# Nanobody side chains at the surface of SdhE

The target is the FAD assembly factor SdhE from Burkholderiales.

Target sequence: MTPPAAPSALPPQGGAPSGPAEPDPRRLLGSTDLSRLKWRCRRGLLENDLFIERFFQRHEASLTNRHADGMAVLMDLADNDLLDLLLCRREPEGELHRPEVIEVLGMLRARPPASAPAAP

Starting nanobody, numbered sequentially rather than by an antibody scheme: QVQLQESGGGLVQAGGSLRLSCAASGSVSSINVMGWYRQAPGKQRELVAVITDGGTNYADSVKGRFTISRDNAKNTVYLQMDSLRPEDTAVYYCNAGNRGPYYQEYWGQGTQVTVSS

This is the structural model for those sequences.
């Protein structure tokens, strides 16, 4: 039994800040966390995948921890339940009525007008 | 309504530096994301850098060479481009918007950056 082993019985945690305990919800996702989110958002239903692809094309550079949390909640839904939300056939209720979910659902649904100048 | 005006583009030799500026005017209080994209001929437009209250992100191809910053008092975002390479040649576009539940997005007209070998 070695008392110094109690801390060294753990892998080096030096690089790991307190993740889930205190993440700043406004902090931008790093490349690793963004890749994990994109992988988690892969679905098998084509309509869902088209919404999700457009979402990432538009927003991935500015996604935050709060966006990731909201997307994770939506991605736990069955494909048809997610599609009903994306198509505005249902609104988020109950456990889905959370600010982070409402925010990313709006971003998934949004069809902003095309900005003019060099858009192509 | 927001207008974006880019400046600072031009011709520079490889290894050189340029600093791009993008001044936002109009209803700027709603803007919470600003950034730079670029498009080389025959290629898709790609992210270069973005800045928000939560920090900055960069494309892998420019990390360590480019730095985005902003001056909130002037509603202006900057892209410092160092160690430029010919593959950085592109039209650079300023981008600004609101990334909340009501998506709004604005683009500048673009400024040409040409890096000669």
């Amino acid at each position: 039994m070695t008392p110094p082993a109690a801390p060294s019985a753990l892998p080096p945690q030096g690089g790991a800040p307190s993740g889930p305990a205190e993440p700043d919800p406004r902090r931008l996702l790093g490349s690793t966390d963004l890749s994990r989110l994109k992988w988690r958002c892969r679905r098998g239903l084509l309509e869902n995948d088209l919404f999700i692809e457009r979402f990432f094309q538009r927003h991935e550079a500015s996604l935050t921890n709060r966006h990731a949390d909201g997307m994770a909640v939506l991605m736990d839904l069955a494909d048809n339940d997610l599609l009903d939300l994306l198509l505005c056939r249902r609104e988020p209720e109950g456990e889905l009525h959370r600010p982070e979910v409402i925010e990313v659902l709006g971003m998934l649904r949004a069809r902003p007008p095309a900005s003019a100048p060099a858009a192509p | 309504q927001v207008q974006l005006q880019e400046s600072g583009g031009g011709l520079v030799q490889a290894g050189g530096s340029l600093r791009l500026s993008c001044a936002a005017s109009g209803s700027v209080s709603s803007i919470n994301v600003m950034g730079w994209y670029r498009q080389a001929p025959g290629k898709q437009r790609e992210l270069v850098a973005v800045i928000t209250d939560g920090g900055t992100n960069y494309a892998d191809s420019v990390k360590g060479r480019f730095t985005i910053s902003r001056d909130n008092a002037k509603n202006t975002v900057y892209l410092q481009m160092d160690s430029l390479r010919p593959e950085d040649t592109a039209v650079y576009y300023c981008n600004a918007g609101n990334r909340g539940p009501y998506y709004q997005e604005y683009w500048g007209q673009g400024t040409q950056v040409t890096v000669s070998s």

All structures and changes in binding described here were predicted by computation, and none was measured.

## CDR1

The first design carried V28I in the binder's CDR1, where the valine had no consistent contact with the target. The mutation was computed to be favorable, and this became the best design so far. I28 made no lasting contact either, but the binder settled differently: its R99 reached target M107, and its framework W107 left target P117 for A119 and P120. Any benefit was presumably indirect.

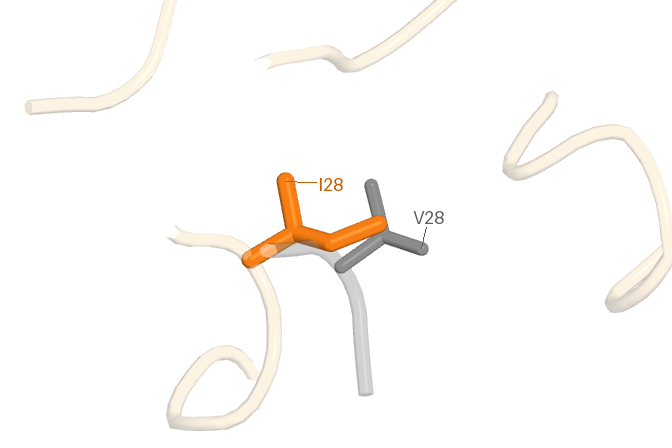
V28I, with no target residue near enough to draw; in the close-ups, old side chains are gray, new ones orange and target residues blue. Only one of the repeated predictions is pictured each time, with dashes for its possible hydrogen bonds; only those that persist from model to model count as bonds in the text.

## The CDR2 turn

G54N added an amide side chain in CDR2, where the glycine had grazed target R26, R27 and L28. By the model, this design was far less likely to bind, and it was dropped. No reliable binding arrangement emerged. Glycine permits backbone angles that strain other residues, and this turn may have depended on them.

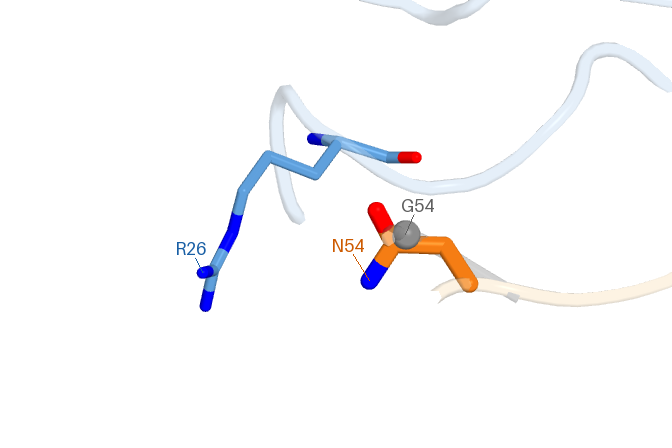
G54N beside target R26.

The neighboring binder glycine, which lightly brushed target L28, was changed by G55T. The result was computed to be strongly unfavorable and was not kept. The model could not place the binder with confidence. A side chain here might have distorted the turn or crowded L28.

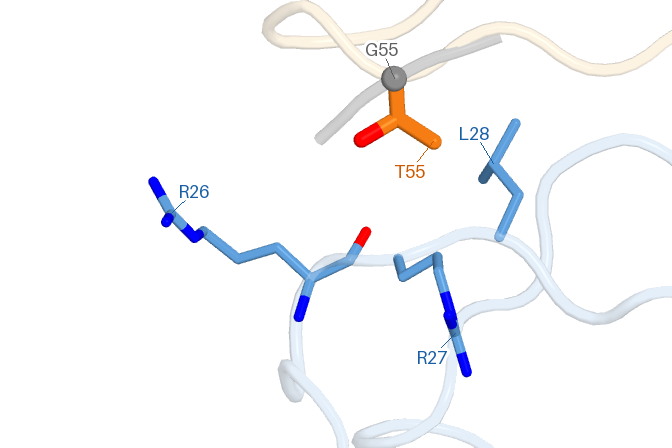
G55T near target R26, R27 and L28, with the variant laid onto the earlier pose.

G55I was then paired with N57S, also in CDR2. G55 had only skimmed target L28, whereas N57 had rested against it. Together the mutations were predicted to destabilize the complex greatly, and both were discarded. There was no trustworthy pose to inspect. Losing the glycine could have been enough, so the effect of the shorter serine remained unknown.

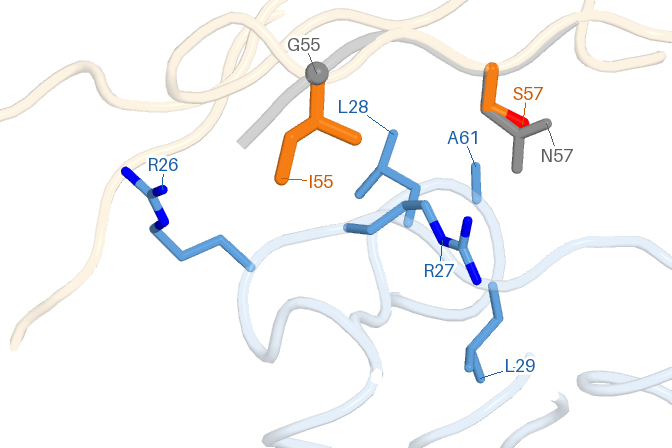
G55I and N57S near target R26 to L29 and A61, with the variant laid onto the earlier pose.

G55S tested a small polar residue at the same glancing contact with target L28. This design was predicted to bind far more weakly, leaving V28I as the best design so far. Again the binder found no dependable position. Serine is small and unbranched, which suggested that the difficulty lay in having any side chain here.

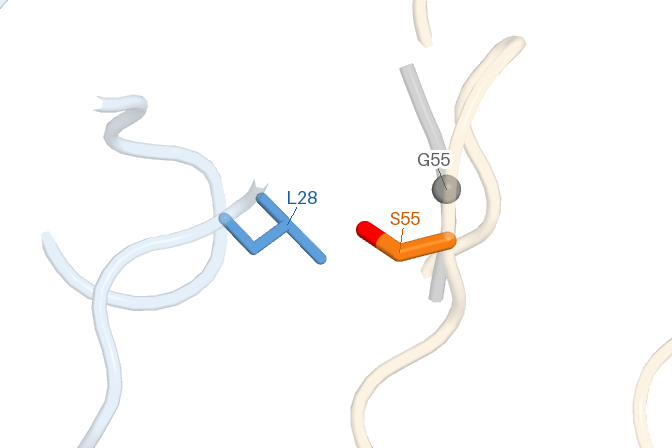
G55S beside target L28.

## The flanks of CDR3, and position 53 in CDR2

The next design combined G97H and Y103W in CDR3. G97 had no persistent target contact, while Y103 lay against target R58 and P112. The pair was predicted to stabilize the complex, and both mutations joined V28I in the best design so far. H97 made light contact with target R58, H59 and S62, and W103 rested on R58, H59 and P113. Aromatic rings generally sit well against arginine, histidine and proline, but this design could not show which mutation was responsible.

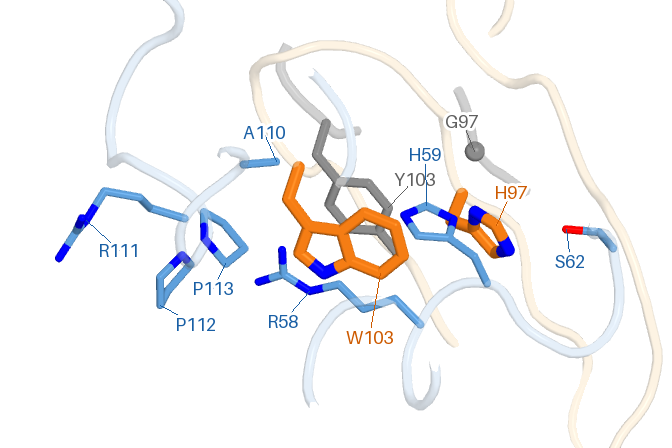
G97H and Y103W with target R58, H59, S62 and A110 to P113.

D53S removed a negative charge from CDR2, at a residue with no regular contact with the target. The mutation was computed to be highly unfavorable and was set aside. The model gave no convincing pose, and the contacts offered no explanation. The aspartate may have supported the turn, or been drawn toward the target's arginines from a distance.

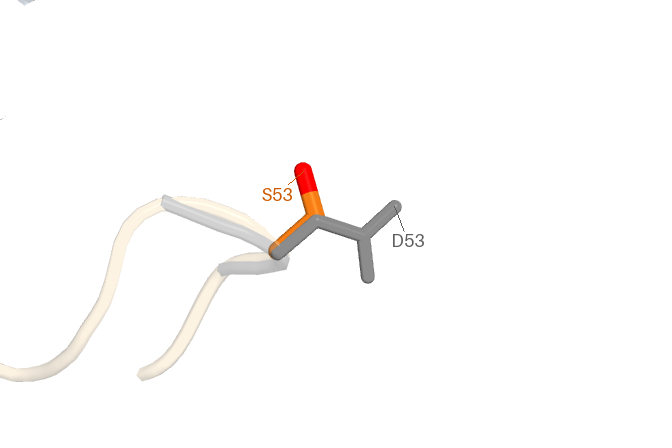
D53S, with the variant laid onto the earlier pose and no target residue close enough to draw.

## CDR3 positions 99 and 103

R99K exchanged one positive side chain for another. The binder's arginine had hydrogen-bonded to the backbone of target S62 and leaned on H67 and M107. The lysine design was much less likely to bind, by the model, and was not carried forward. Its placement on the target was uncertain. Charge alone apparently did not suffice: lysine lacks arginine's flat guanidinium group, which can both stack and donate hydrogen bonds.

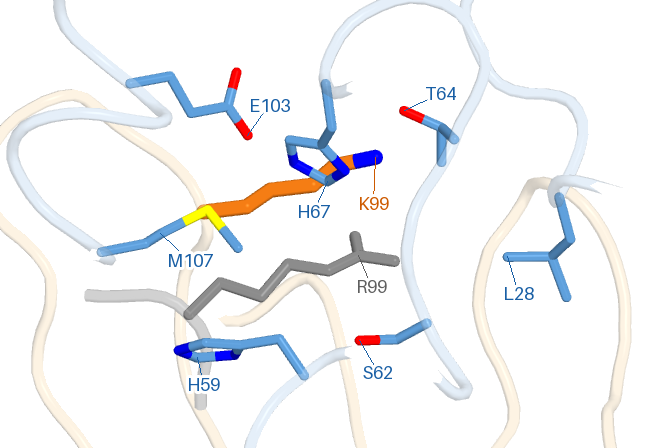
R99K among target residues including S62, H67 and M107.

R99Y put an aromatic residue in place of the same arginine, with its bond to the target's S62 backbone and its contacts with H67 and M107. This design was predicted to bind far more tightly and became the best design so far. Y99 preserved all of those interactions and also pressed against S62, although binder L47 lost contact with target A61. Tyrosine probably offered a flat surface and a hydrogen-bonding tip, as arginine had, with less flexibility and no charge to bury.

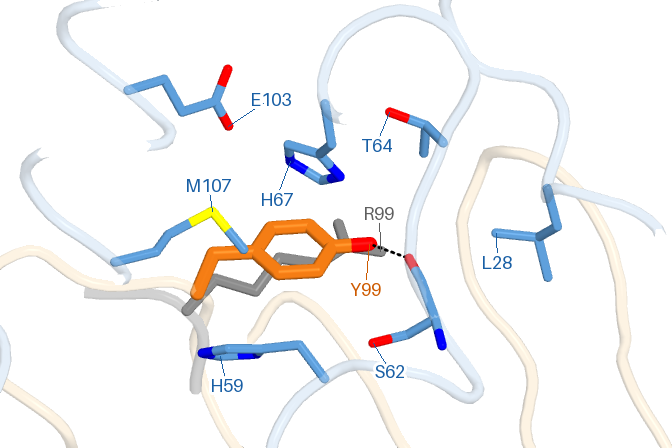
R99Y among target residues including S62, H67 and M107.

Y99I replaced that tyrosine, which touched target S62, H67 and M107, with a branched aliphatic residue. A large destabilization of the complex was predicted, so tyrosine stayed. I99 touched target H67 and E103 but lost M107 and S62, including the hydrogen bond, and binder W103 came away from target P112. Hydrophobicity seemed insufficient without reach, flatness and a polar end.

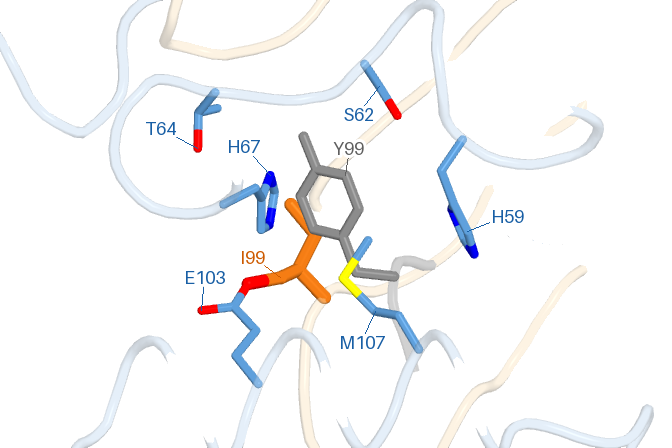
Y99I among target residues including S62, H67, E103 and M107.

W103Y restored the binder's original residue at a position where tryptophan now covered target R58, H59 and A110 through P113. Predicted binding was essentially unchanged, and the best design so far retained W103. The tyrosine touched only H59 and A110, but the binder repositioned: its Y99 gained target T64 and E103, its P101 gained I102, and its W107 lost P120. These changes may have offset one another. The result also hinted that H97 had contributed to the earlier paired gain, though it was never tested alone.

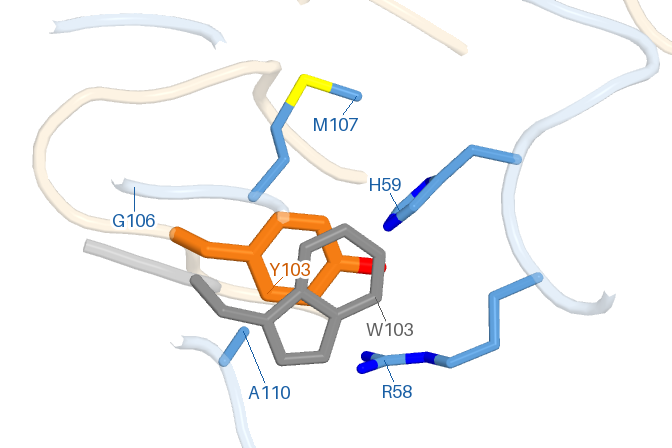
W103Y near target R58, H59, G106, M107 and A110, with the old binder laid onto the new pose.

## CDR2 beside target R26 to L28, with the middle of CDR3

G55R introduced a long, positive side chain where the binder's glycine just reached target L28. The model made this design far less likely to bind, and it was rejected. No credible pose was found. Repulsion from target R26 and R27 was possible, but neutral replacements had fared similarly, so loss of the glycine was the simpler explanation.

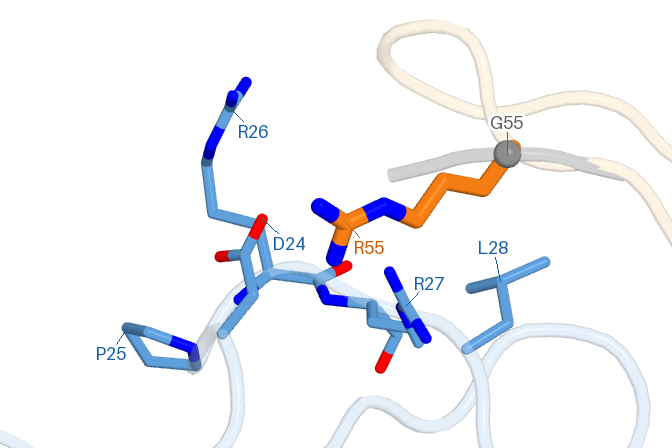
G55R near target D24 to L28, with the variant laid onto the earlier pose.

T52V swapped a hydroxyl for a methyl group on a CDR2 residue that sat against target L28. The design was predicted to bind more weakly, and threonine was kept. V52 still met L28, so the contacts did not account for the loss. The hydroxyl may have helped hold CDR2 in shape.

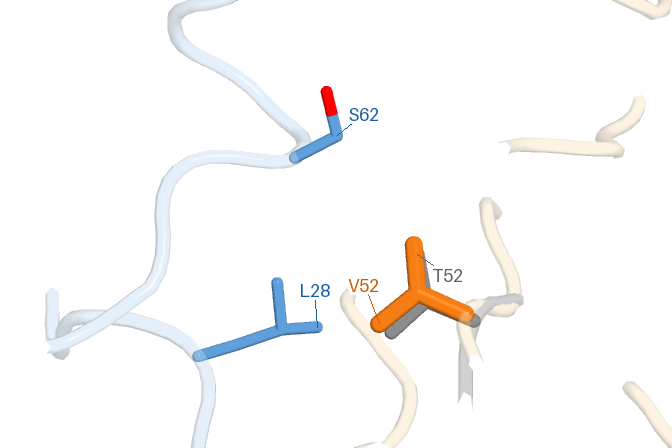
T52V with target L28 and S62.

G55A and Y99D were made together. The binder's glycine had brushed target L28, and its tyrosine had bonded to the S62 backbone while lying against S62, H67 and M107. The combination was computed to be very unfavorable, and neither mutation was adopted. The model could not settle on a complex. Either could have been responsible, since alanine removed the flexible glycine and aspartate put a short, charged group in place of a ring.

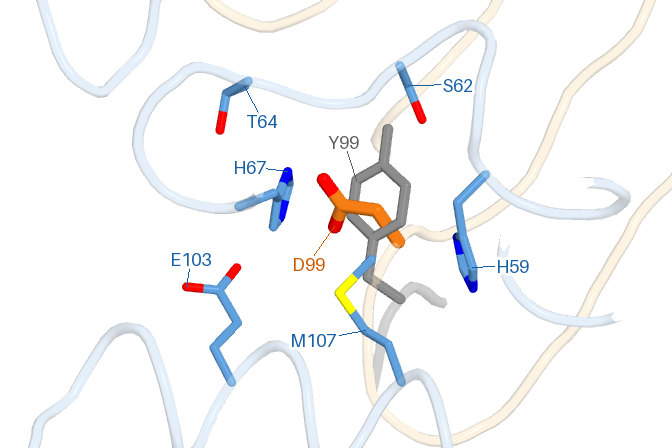
Y99D among target residues including S62, H67, E103 and M107.

Another design joined G54D in CDR2 to P101Y in CDR3. G54 had grazed target R26, R27 and L28, and P101 had grazed G106 and A110. Much weaker binding was predicted, and the pair was dropped. D54 only skimmed R26, while Y101 lay against target I102. The binder moved, regaining the contact between its L47 and target A61 but separating its T52, Y93 and W103 from target L28, P120 and P112, respectively. Replacing glycine or proline can reshape a loop, and the two effects could not be separated.

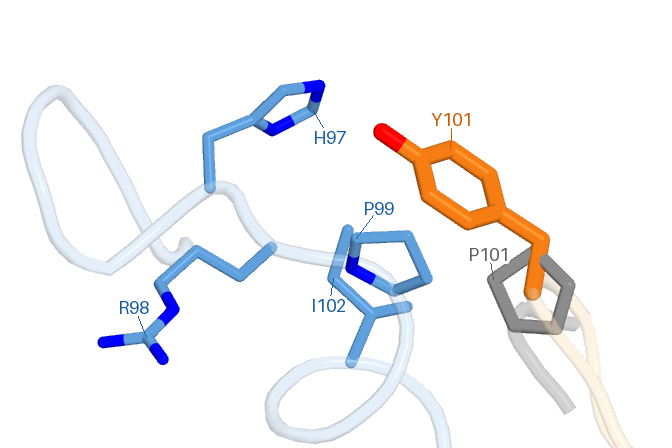
P101Y near target H97, R98, P99 and I102, with the old binder laid onto the new pose.

G54F placed a ring at the binder glycine that lightly touched target R26 to L28. It was predicted to destabilize the complex and was not retained. F54 rested on target R26, while binder W107 lost target P120. The loss was milder than with asparagine, so size alone was not the issue. Perhaps contact with the arginine repaid part of the cost of replacing glycine.

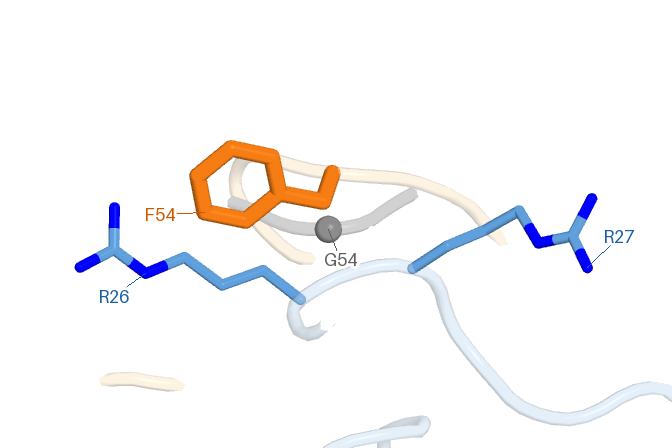
G54F beside target R26 and R27.

## CDR1 and CDR3 around target H59 and S62

V33I in CDR1 was combined with W103L in CDR3. The valine had touched target S62, and the tryptophan had spanned R58, H59 and A110 through P113. By the model, this design was less likely to bind, so neither mutation was kept. I33 still touched S62, but L103 held only R58 and A110, and the binder shifted, taking its W107 off target P120. Loss of the aromatic face was a plausible cause, although V33I could also have contributed.

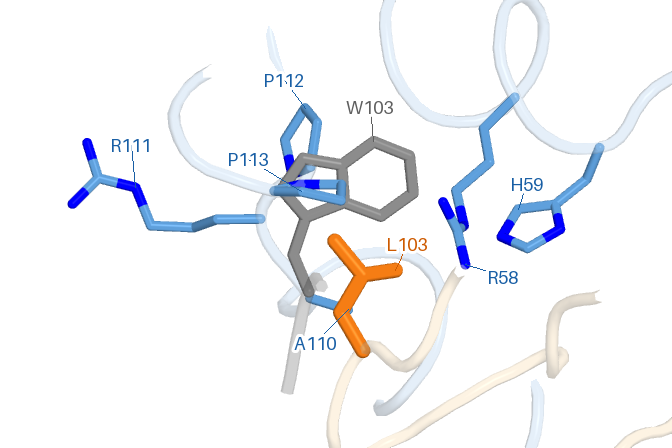
W103L with target R58, H59 and A110 to P113.

N98T changed a CDR3 asparagine that had slight contact with target H59. The mutation was computed to be unfavorable, and asparagine remained. T98 touched H59 just as lightly, leaving the result unexplained by contacts. A branched residue might have disturbed the backbone next to binder Y99.

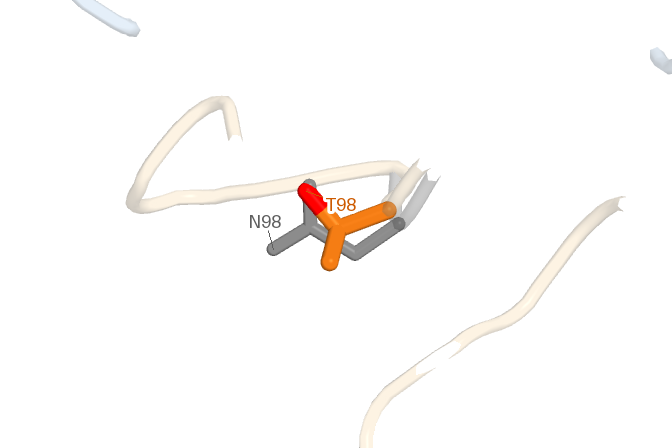
N98T, with no target residue close enough to draw.

## What the target asks of a binder

The best design overall carried V28I, G97H, R99Y and Y103W. It was predicted to bind far more tightly than the starting nanobody, with a confidently modeled interface.

Final sequence: QVQLQESGGGLVQAGGSLRLSCAASGSISSINVMGWYRQAPGKQRELVAVITDGGTNYADSVKGRFTISRDNAKNTVYLQMDSLRPEDTAVYYCNAHNYGPYWQEYWGQGTQVTVSS

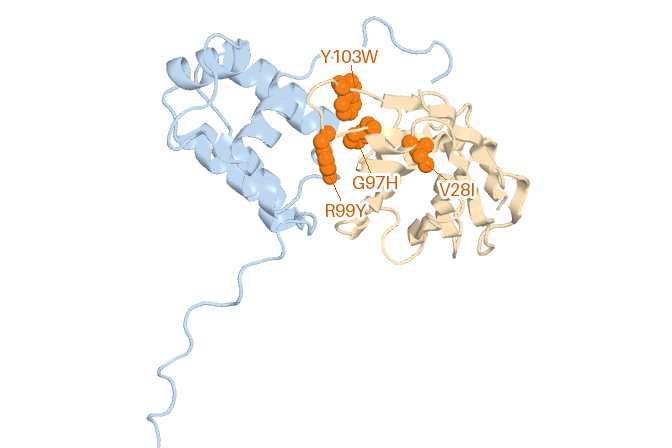
The whole final complex, with the target pale blue, the binder pale orange and side chains that differ from the start as orange spheres.

The predictions favored tyrosine at binder position 99, hydrogen-bonded to the target's S62 backbone and lying against S62, H67 and M107. Arginine served less well, and lysine and isoleucine poorly. At binder position 103 they favored an aromatic ring facing target H59 and A110, with tryptophan and tyrosine about equal. I28 helped without a steady contact, and H97 was supported only as part of a pair.

In CDR2, the predictions favored keeping binder T52 and N57 against target L28, with N57 also hydrogen-bonded to the A61 backbone, although N57 was never changed alone. Binder V33 on target S62, V50 on A61, and framework Y93 and W107 on P120 completed the interface, but their side-chain preferences were not isolated.

The changes to avoid, by the model, were replacements of binder G54 or G55, along with D53S, T52V and N98T. Most of these residues touched the target little or not at all, so a sparse contact was no sign that a position was free to change.